Editing a nanobody against limonene-1,2-epoxide hydrolase

Our target is limonene-1,2-epoxide hydrolase, a bacterial enzyme that opens an epoxide ring with water. The site draws on helices, strands and loops, and mixes aromatic and aliphatic side chains with polar ones.

Target sequence: MSNSDVITAFCEAWAERDLDKIMDFFTDDAVYHNIPVDPASVGKEEIRAVIESFTAAPQSIEFKVHHQAESSDGVVMNERTDVFRIGDGAIQLRVMGTFELTDGKISAWRDYFDMQQYMNQLPQQGQSS

Starting nanobody: QVQLQESGGGLVQAGGSLRLSCAASGSTSGTLLTGWYRQAPGKQRELLASINFMGFTDYADSVKDRFTISRDNAKNTVYLQINSLKPEDTAVYYCNSKIYDDDGKLRDYWGQGTQVTVSS

This is the structural model for those sequences.
Amino acid sequence: MSNSDVITAFCEAWAERDLDKIMDFFTDDAVYHNIPVDPASVGKEEIRAVIESFTAAPQSIEFKVHHQAESSDGVVMNERTDVFRIGDGAIQLRVMGTFELTDGKISAWRDYFDMQQYMNQLPQQGQSS
Amino acid sequence: QVQLQESGGGLVQAGGSLRLSCAASGSTSGTLLTGWYRQAPGKQRELLASINFMGFTDYADSVKDRFTISRDNAKNTVYLQINSLKPEDTAVYYCNSKIYDDDGKLRDYWGQGTQVTVSS
Repeated sequence: MSNSDVITAFCEAWAERDLDKIMDFFTDDAVYHNIPVDPASVGKEEIRAVIESFTAAPQSIEFKVHHQAESSDGVVMNERTDVFRIGDGAIQLRVMGTFELTDGKISAWRDYFDMQQYMNQLPQQGQSS
Repeated sequence: QVQLQESGGGLVQAGGSLRLSCAASGSTSGTLLTGWYRQAPGKQRELLASINFMGFTDYADSVKDRFTISRDNAKNTVYLQINSLKPEDTAVYYCNSKIYDDDGKLRDYWGQGTQVTVSS
């Protein structure tokens, strides 16, 4: 199974919102970094805490991969739209992701995205009715 | 049914610190955004910090170097660490969560507030 095949399966696993399955893709010492947001999450405990919040609020999650490539040294990169459906609406995040793998598991995951584009999709504070 | 309970307020000398807690109970799975606010007597309620379901935080410029919002999902609690407190930080501090209820509607839930009093 290629590193690219592992990342395809990883992205597909998000649709099940099964936290244990998602966490099984990582090495014990993996580093996950949403690049606009410091610091990175180091190790499965910190990564699980972040992933748990992603899976708790939405009714559905879809990582729509548009393009994916693998470098000669095994780094996987993809362009995707991460769709989080919450109530009647959806939050759509355009992402470039980079994945480093060790022995078929993710050892580093970096997502590059526009934070303002994401923040503009949230409800305005103090204006709920 | 969601209920929010603030705690951690009190009397503190200028330069001191407090850690405020916002504990949530009930059906919180649809929580989109939690924010900390404060209101001093005779003033409008002021947004201080927020944390969303992806864990991303935002801060008012007036407090971003002194206040830190964080979340403990296991305890269903959002914290506000408030450092280097000044007398002008004296206010009632409130938490708010925006939650999609089971009927698909977005609703605001507020706590009762916790008093912070900073003496000079």

All the structures and binding outcomes here are computed, and none has been checked by experiment. Numbering runs sequentially along each chain, without an antibody scheme. Every edit is in the binder, and each mutant is built on, and compared with, the best design so far.

Binder Asp108, in CDR3, rests against target Ser128. Does D108N make the binder stick better?

Result: No, predicted binding stays roughly where it was. The asparagine has no steady partner, which suggests that the contact was worth little. We keep Asp108.

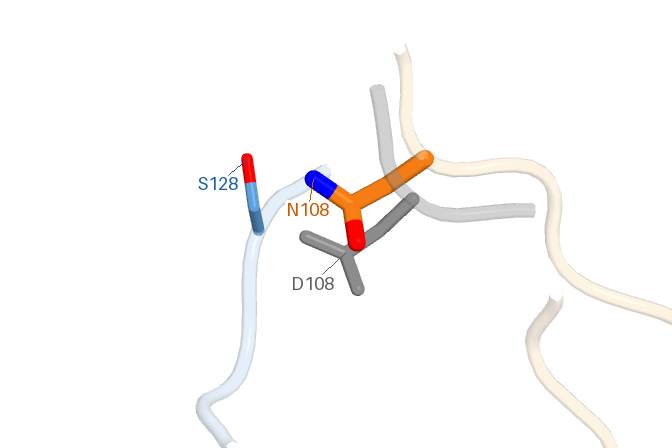
D108N near target Ser128, with the old side chain gray, the new one orange and the target blue. Throughout, dashed lines are the polar contacts of just the one model drawn; the discussion ignores those that don't recur across predictions.

In CDR2, binder Ser50 hydrogen-bonds to target Gln125, while binder Phe56 lies against target Asn34, Val37, Phe113, Met115 and Tyr118. Is S50D+F56W a better binder?

Result: Yes, it is predicted to be better, and both edits carry forward. Asp50 only grazes target Met119, whereas Trp56 keeps the old ring's partners and adds target Phe54 and Leu93. Hydrogen bonds to target Ser53 and Ala49 disappear elsewhere. The larger ring may fill this hydrophobic patch better, but this mutant alone cannot assign the credit.

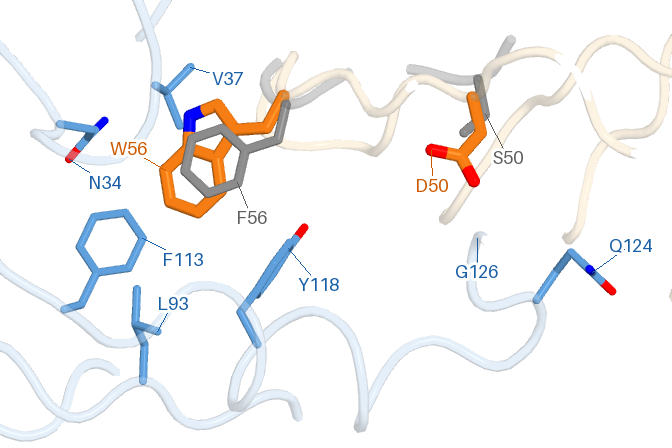
S50D+F56W, with target residues including Val37, Leu93, Phe113 and Tyr118.

Binder Tyr100, in CDR3, leans on target Ile86 and Gly87. Does Y100F tighten or loosen the modelled complex?

Result: It loosens the modelled complex, so Tyr100 stays. Phenylalanine touches the same residues. The missing hydroxyl seems to matter, though the contacts do not show why.

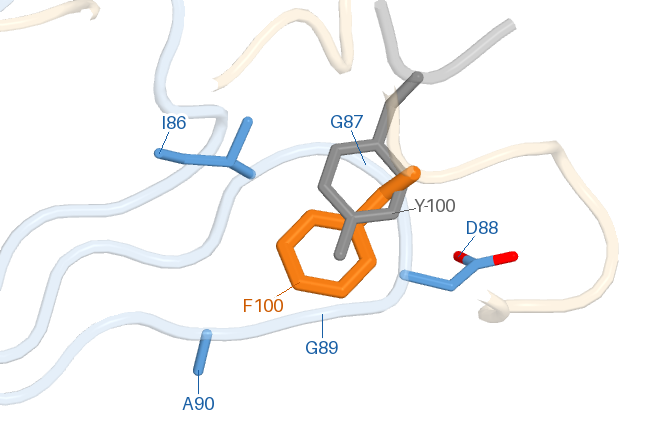
Y100F beside target Ile86 through Ala90.

Binder Gly30, in CDR1, just brushes target Ile86. What does G30S do to binding?

Result: A predicted improvement, and we adopt it. Ser30 hydrogen-bonds to target Gln59, and the backbone of binder Met54 gains a hydrogen bond to target Ser53. A small hydroxyl side chain probably helps by reaching a polar partner that glycine leaves unused.

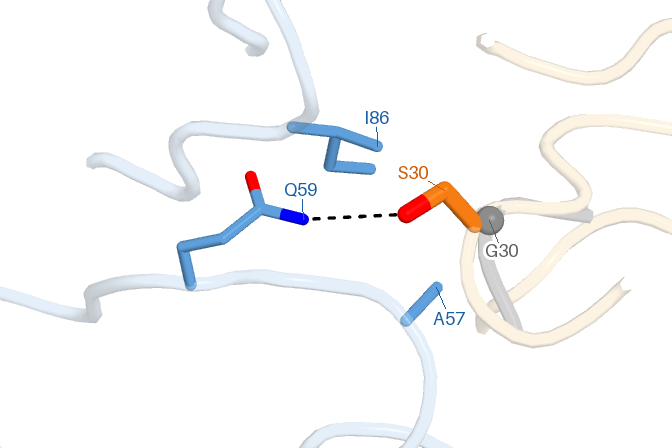
G30S with target Ala57, Gln59 and Ile86.

Binder Lys98, in CDR3, sits against target Pro123. Does K98D improve the binder's grip?

Result: No, it makes predicted binding worse, and Lys98 remains. Aspartate still meets the proline, so the contacts leave this unexplained. Lysine's length or positive charge may be useful here.

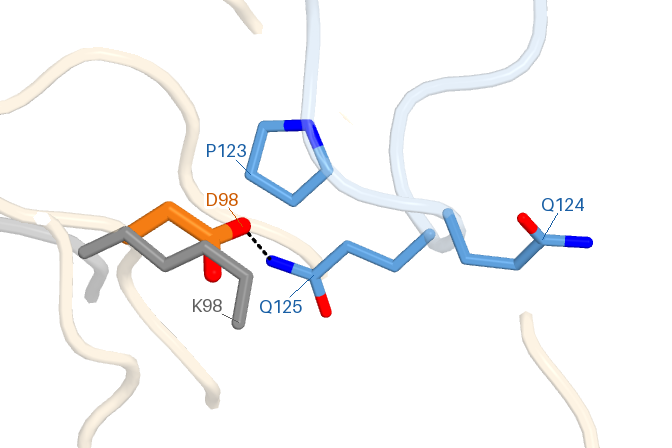
K98D with target Pro123, Gln124 and Gln125.

Binder Ser30 has its hydrogen bond to target Gln59, and binder Lys105, in CDR3, skims target Asp88. Is S30L+K105R better than the best design so far?

Result: No, it is predicted to be a far poorer binder, and we drop both edits. The binder cannot be placed reliably, so there are no new contacts to read. Trading a small hydrogen-bonding residue for bulky leucine is a plausible cause, but the arginine may contribute.

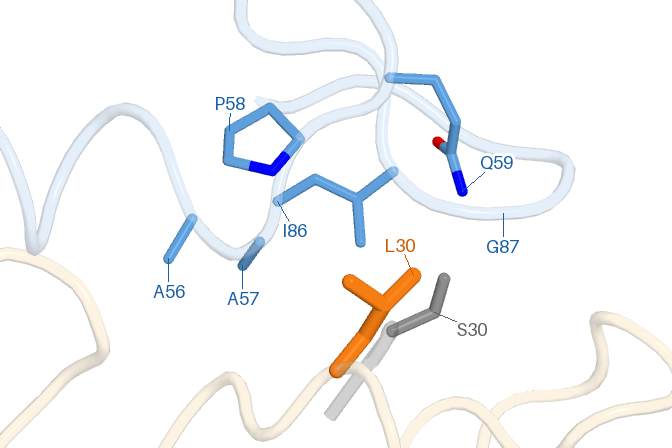
S30L with target Ala56 through Gln59, Ile86 and Gly87.

Binder Leu32, in CDR1, contacts target Leu122 and Pro123, and binder Leu106, in CDR3, meets the same proline. Does L32F+L106R tighten or loosen the complex?

Result: It greatly loosens the modelled complex, and both leucines stay. No trustworthy binding arrangement emerges. Extra bulk or charge may disturb this nonpolar contact, though we cannot separate the two edits.

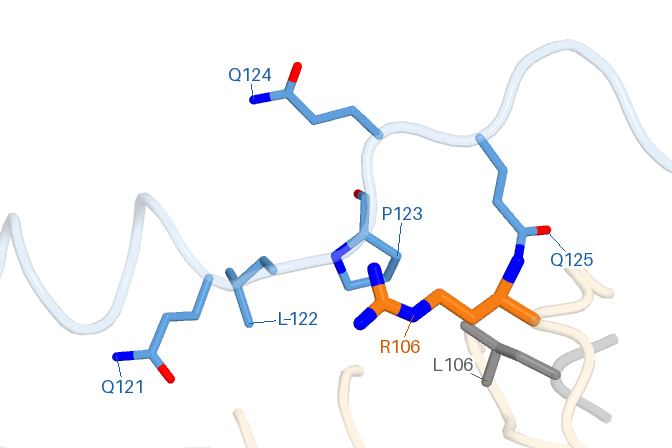
L106R beside target Gln121 through Gln125.

Binder Tyr100 still leans on target Ile86 and Gly87. With binder Ser30 now in place, what is the outcome of Y100F?

Result: A reduction in predicted binding, so we keep tyrosine. The ring holds its partners, but the backbone hydrogen bond between binder Gly104 and target Asp88 is lost. Perhaps the hydroxyl helps position CDR3.

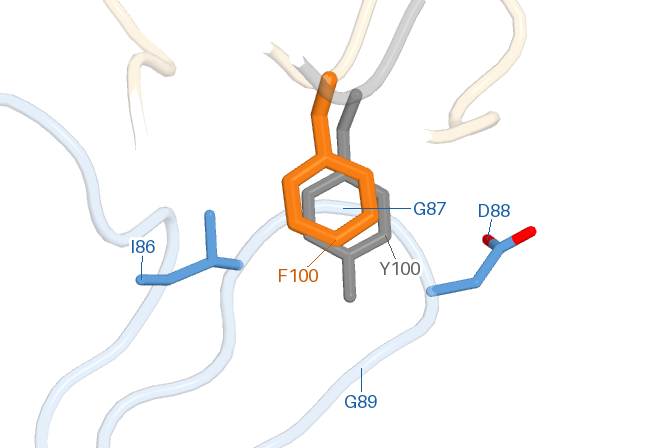
Y100F beside target Ile86 through Gly89.

Binder Asn52, in CDR2, hydrogen-bonds to target Tyr118 and lies against both it and target Leu122. Does N52D make the binder stick better?

Result: Yes, it improves predicted binding and carries forward. Asp52 keeps the bond and packing with target Tyr118 but leaves the leucine. Elsewhere, binder Tyr100 reaches target Gly89, and binder Lys105 forms a salt bridge with target Asp88. A carboxylate may accept the tyrosine's hydrogen bond more strongly, and the CDR3 contacts may also help.

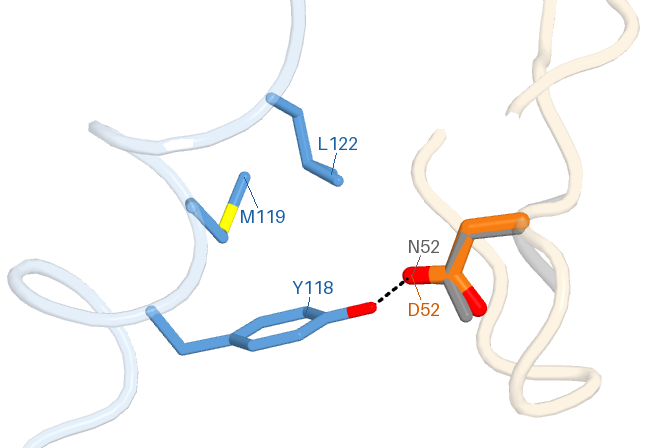
N52D with target Tyr118, Met119 and Leu122.

Binder Trp56 now nestles among target Asn34, Val37, Phe54, Phe113, Met115 and Tyr118. Is the W56F version a better binder?

Result: No, it is predicted to be poorer, so Trp56 stays. The smaller ring misses target Phe54, and the new contacts with target Gly89 and Asp88 go too. This isolates position 56 and suggests that tryptophan's reach matters.

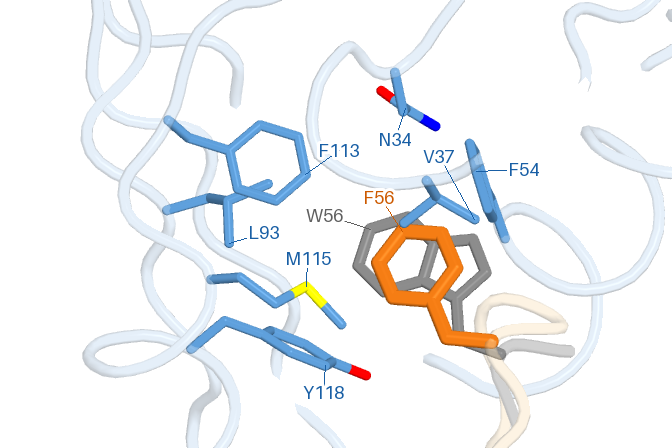
W56F, with target residues including Val37, Phe54, Phe113 and Tyr118.

Binder Phe53, in CDR2, is surrounded by target Ala57, Pro58, Phe84, Ile86 and Ile91. Does F53Y tighten or loosen the complex?

Result: It loosens the modelled complex by a wide margin and is discarded. Tyrosine loses target Phe84 while keeping the rest. Its hydroxyl is probably hard to accommodate among these nonpolar side chains.

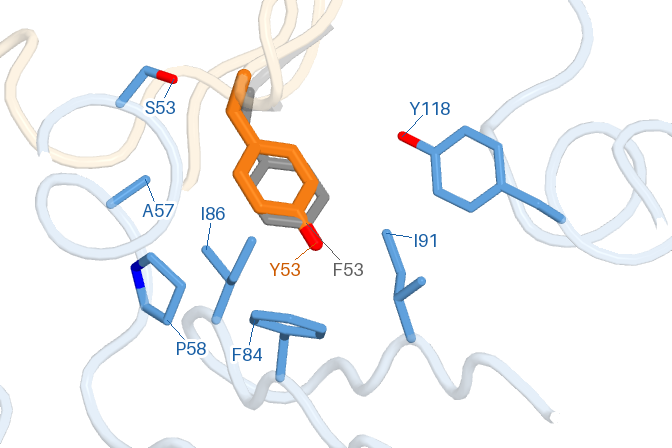
F53Y, with target residues including Pro58, Phe84, Ile86 and Ile91.

Binder Ser29, in CDR1, makes only glancing contact with target Ala56 and Ala57. What does S29D do to binding?

Result: No meaningful shift in the prediction, and we keep serine. Aspartate makes the same faint contacts, presumably too peripheral for its charge to count.

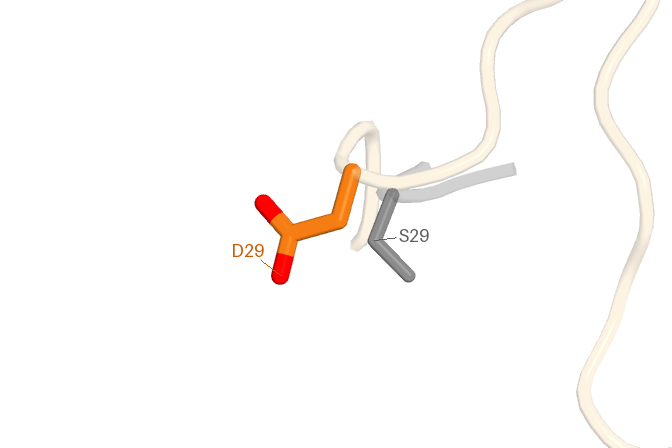
S29D, with no target residue close enough to draw.

Return to binder Phe53, among target Ala57, Pro58, Phe84, Ile86 and Ile91. Does F53I give a firmer hold?

Result: No, predicted binding is far worse, and phenylalanine stays. Isoleucine loses target Phe84 and Ile91, and binder Tyr100 slips off target Gly89. Being hydrophobic is apparently insufficient without the ring's reach and shape.

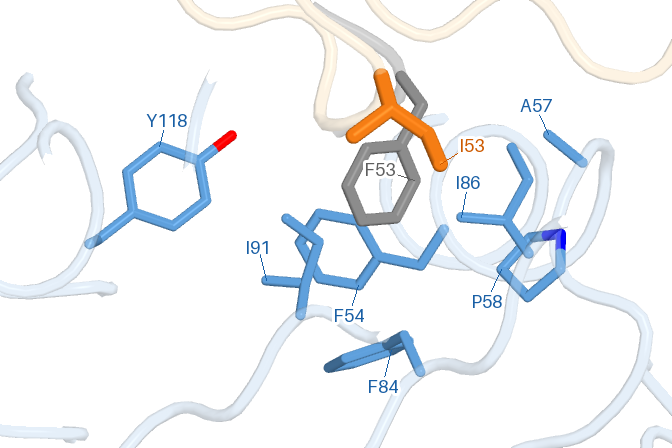
F53I, with target residues including Ala57, Pro58, Phe84 and Ile91.

Binder Asp50 now lightly touches target Gln125. Is D50S better than the best design so far?

Result: No, they are predicted to be on par, and Asp50 remains. Serine touches the glutamine just as lightly. Together with W56F, this points to tryptophan as the source of the earlier paired gain.

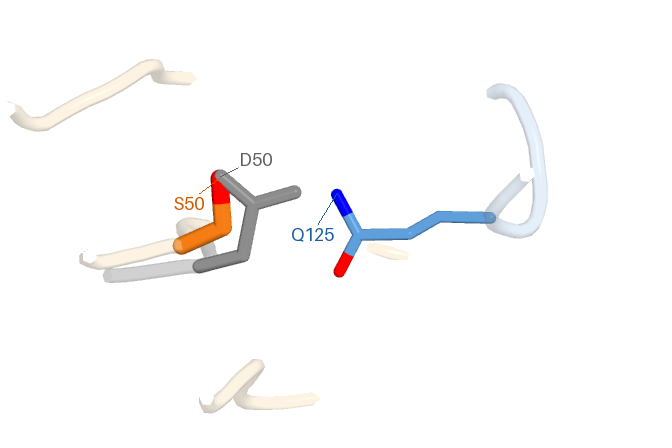
D50S with target Gln125.

Binder Lys98 meets target Pro123, and binder Tyr100 covers target Ile86, Gly87 and Gly89. Does K98G+Y100E tighten or loosen the complex?

Result: It sharply loosens the modelled complex, and neither edit is kept. Gly98 has no lasting contact, while Glu100 hydrogen-bonds to target Gln59 and retains only Gly87 of its former partners. Other binder residues gain contacts with target Ala57, Pro123 and Gly126, but binder Lys105 loses its salt bridge and binder Leu106 leaves the proline. Lost ring packing and a more flexible CDR3 could each contribute.

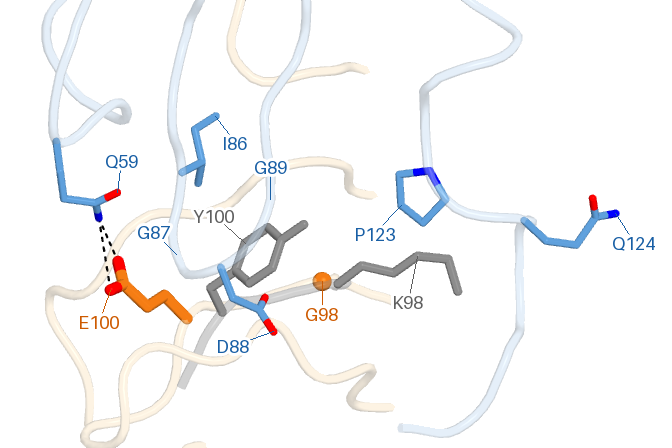
K98G+Y100E, with target residues including Gln59, Ile86, Gly87 and Pro123.

Binder Ser29 still grazes target Ala56 and Ala57. What is the outcome of S29T?

Result: No meaningful shift in predicted binding, so serine stays. Threonine grazes the same residues, again suggesting a tolerant edge position.

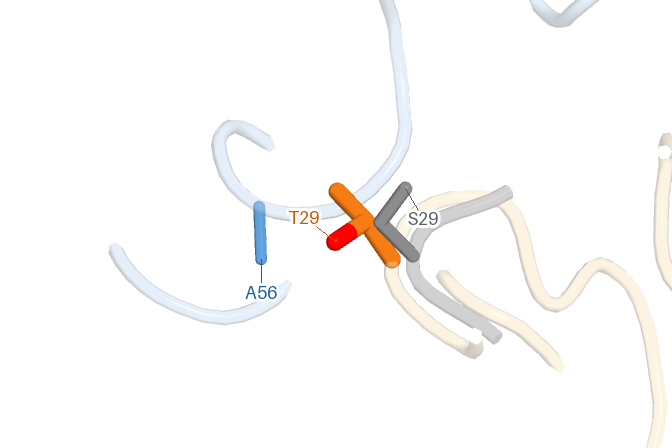
S29T with target Ala56.

Binder Asp103, in CDR3, scarcely reaches target Asp88. Does D103A make the binder stick better?

Result: No, predicted binding is about the same, and we keep Asp103. Alanine has no stable contact. Binder Asp50 gains a hydrogen bond to target Gln125, while binder Tyr100 loses target Gly89. Any repulsion between binder Asp103 and target Asp88 seems minor.

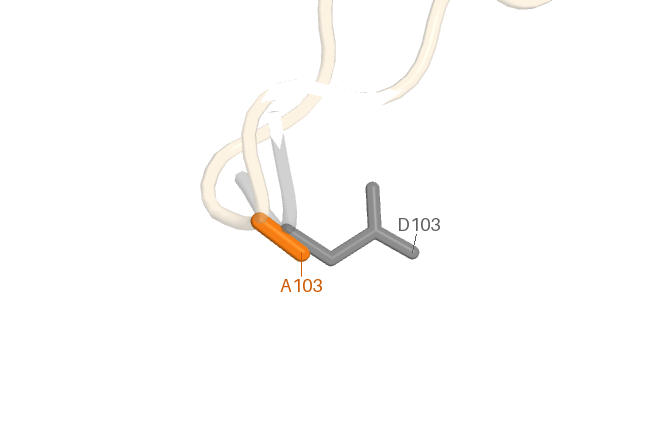
D103A, with no target residue close enough to draw.

Binder Met54, in CDR2, lies against target Phe54, Phe84 and Tyr118. Is the M54K version a better binder?

Result: No, the two are on par in the prediction, and methionine stays. Lysine keeps those partners, and its backbone hydrogen-bonds to target Ser53. Its long hydrocarbon stem probably stands in for methionine.

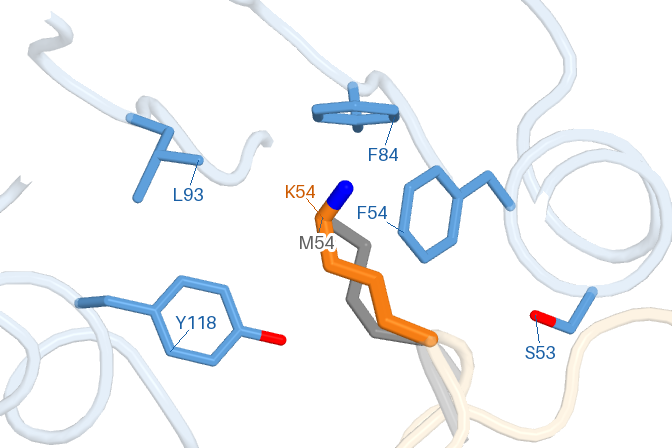
M54K with target Ser53, Phe54, Phe84, Leu93 and Tyr118.

The best design overall is G30S+S50D+N52D+F56W. It is predicted to bind far better than the starting nanobody, and its interface is modelled with confidence.

Final sequence: QVQLQESGGGLVQAGGSLRLSCAASGSTSSTLLTGWYRQAPGKQRELLADIDFMGWTDYADSVKDRFTISRDNAKNTVYLQINSLKPEDTAVYYCNSKIYDDDGKLRDYWGQGTQVTVSS

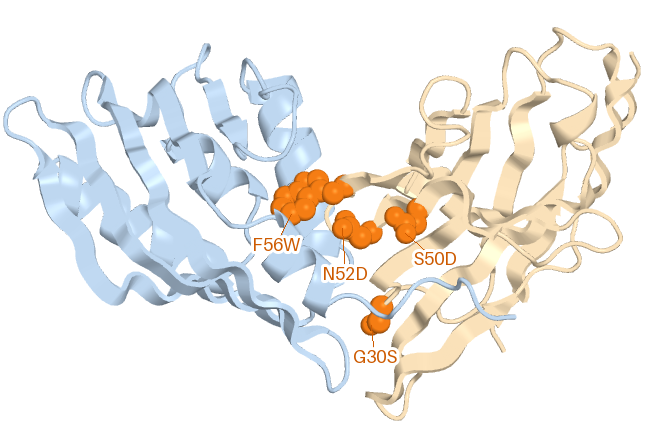
The whole final complex, with the target pale blue, the binder pale orange and the side chains that differ from the start as orange spheres.

So what does this target want? The predictions favor an aromatic core in the binder's CDR2: phenylalanine at 53, reaching target Phe84 and Ile91, and tryptophan at 56, reaching target Phe54. Around it they favor aspartate at 52 for target Tyr118, serine at 30 for target Gln59, lysine at 98 beside target Pro123, and tyrosine at 100 along target Ile86 and Gly87. Binder position 54 accepts either long side chain tried, and positions 29, 50, 103 and 108 are indifferent to the edits made there.

The predictions argue against tyrosine or isoleucine at binder position 53, a smaller ring at 56, aspartate at 98 and removing the hydroxyl at 100. They also strongly disfavor S30L+K105R, L32F+L106R and K98G+Y100E, although those warnings apply to the edits as pairs.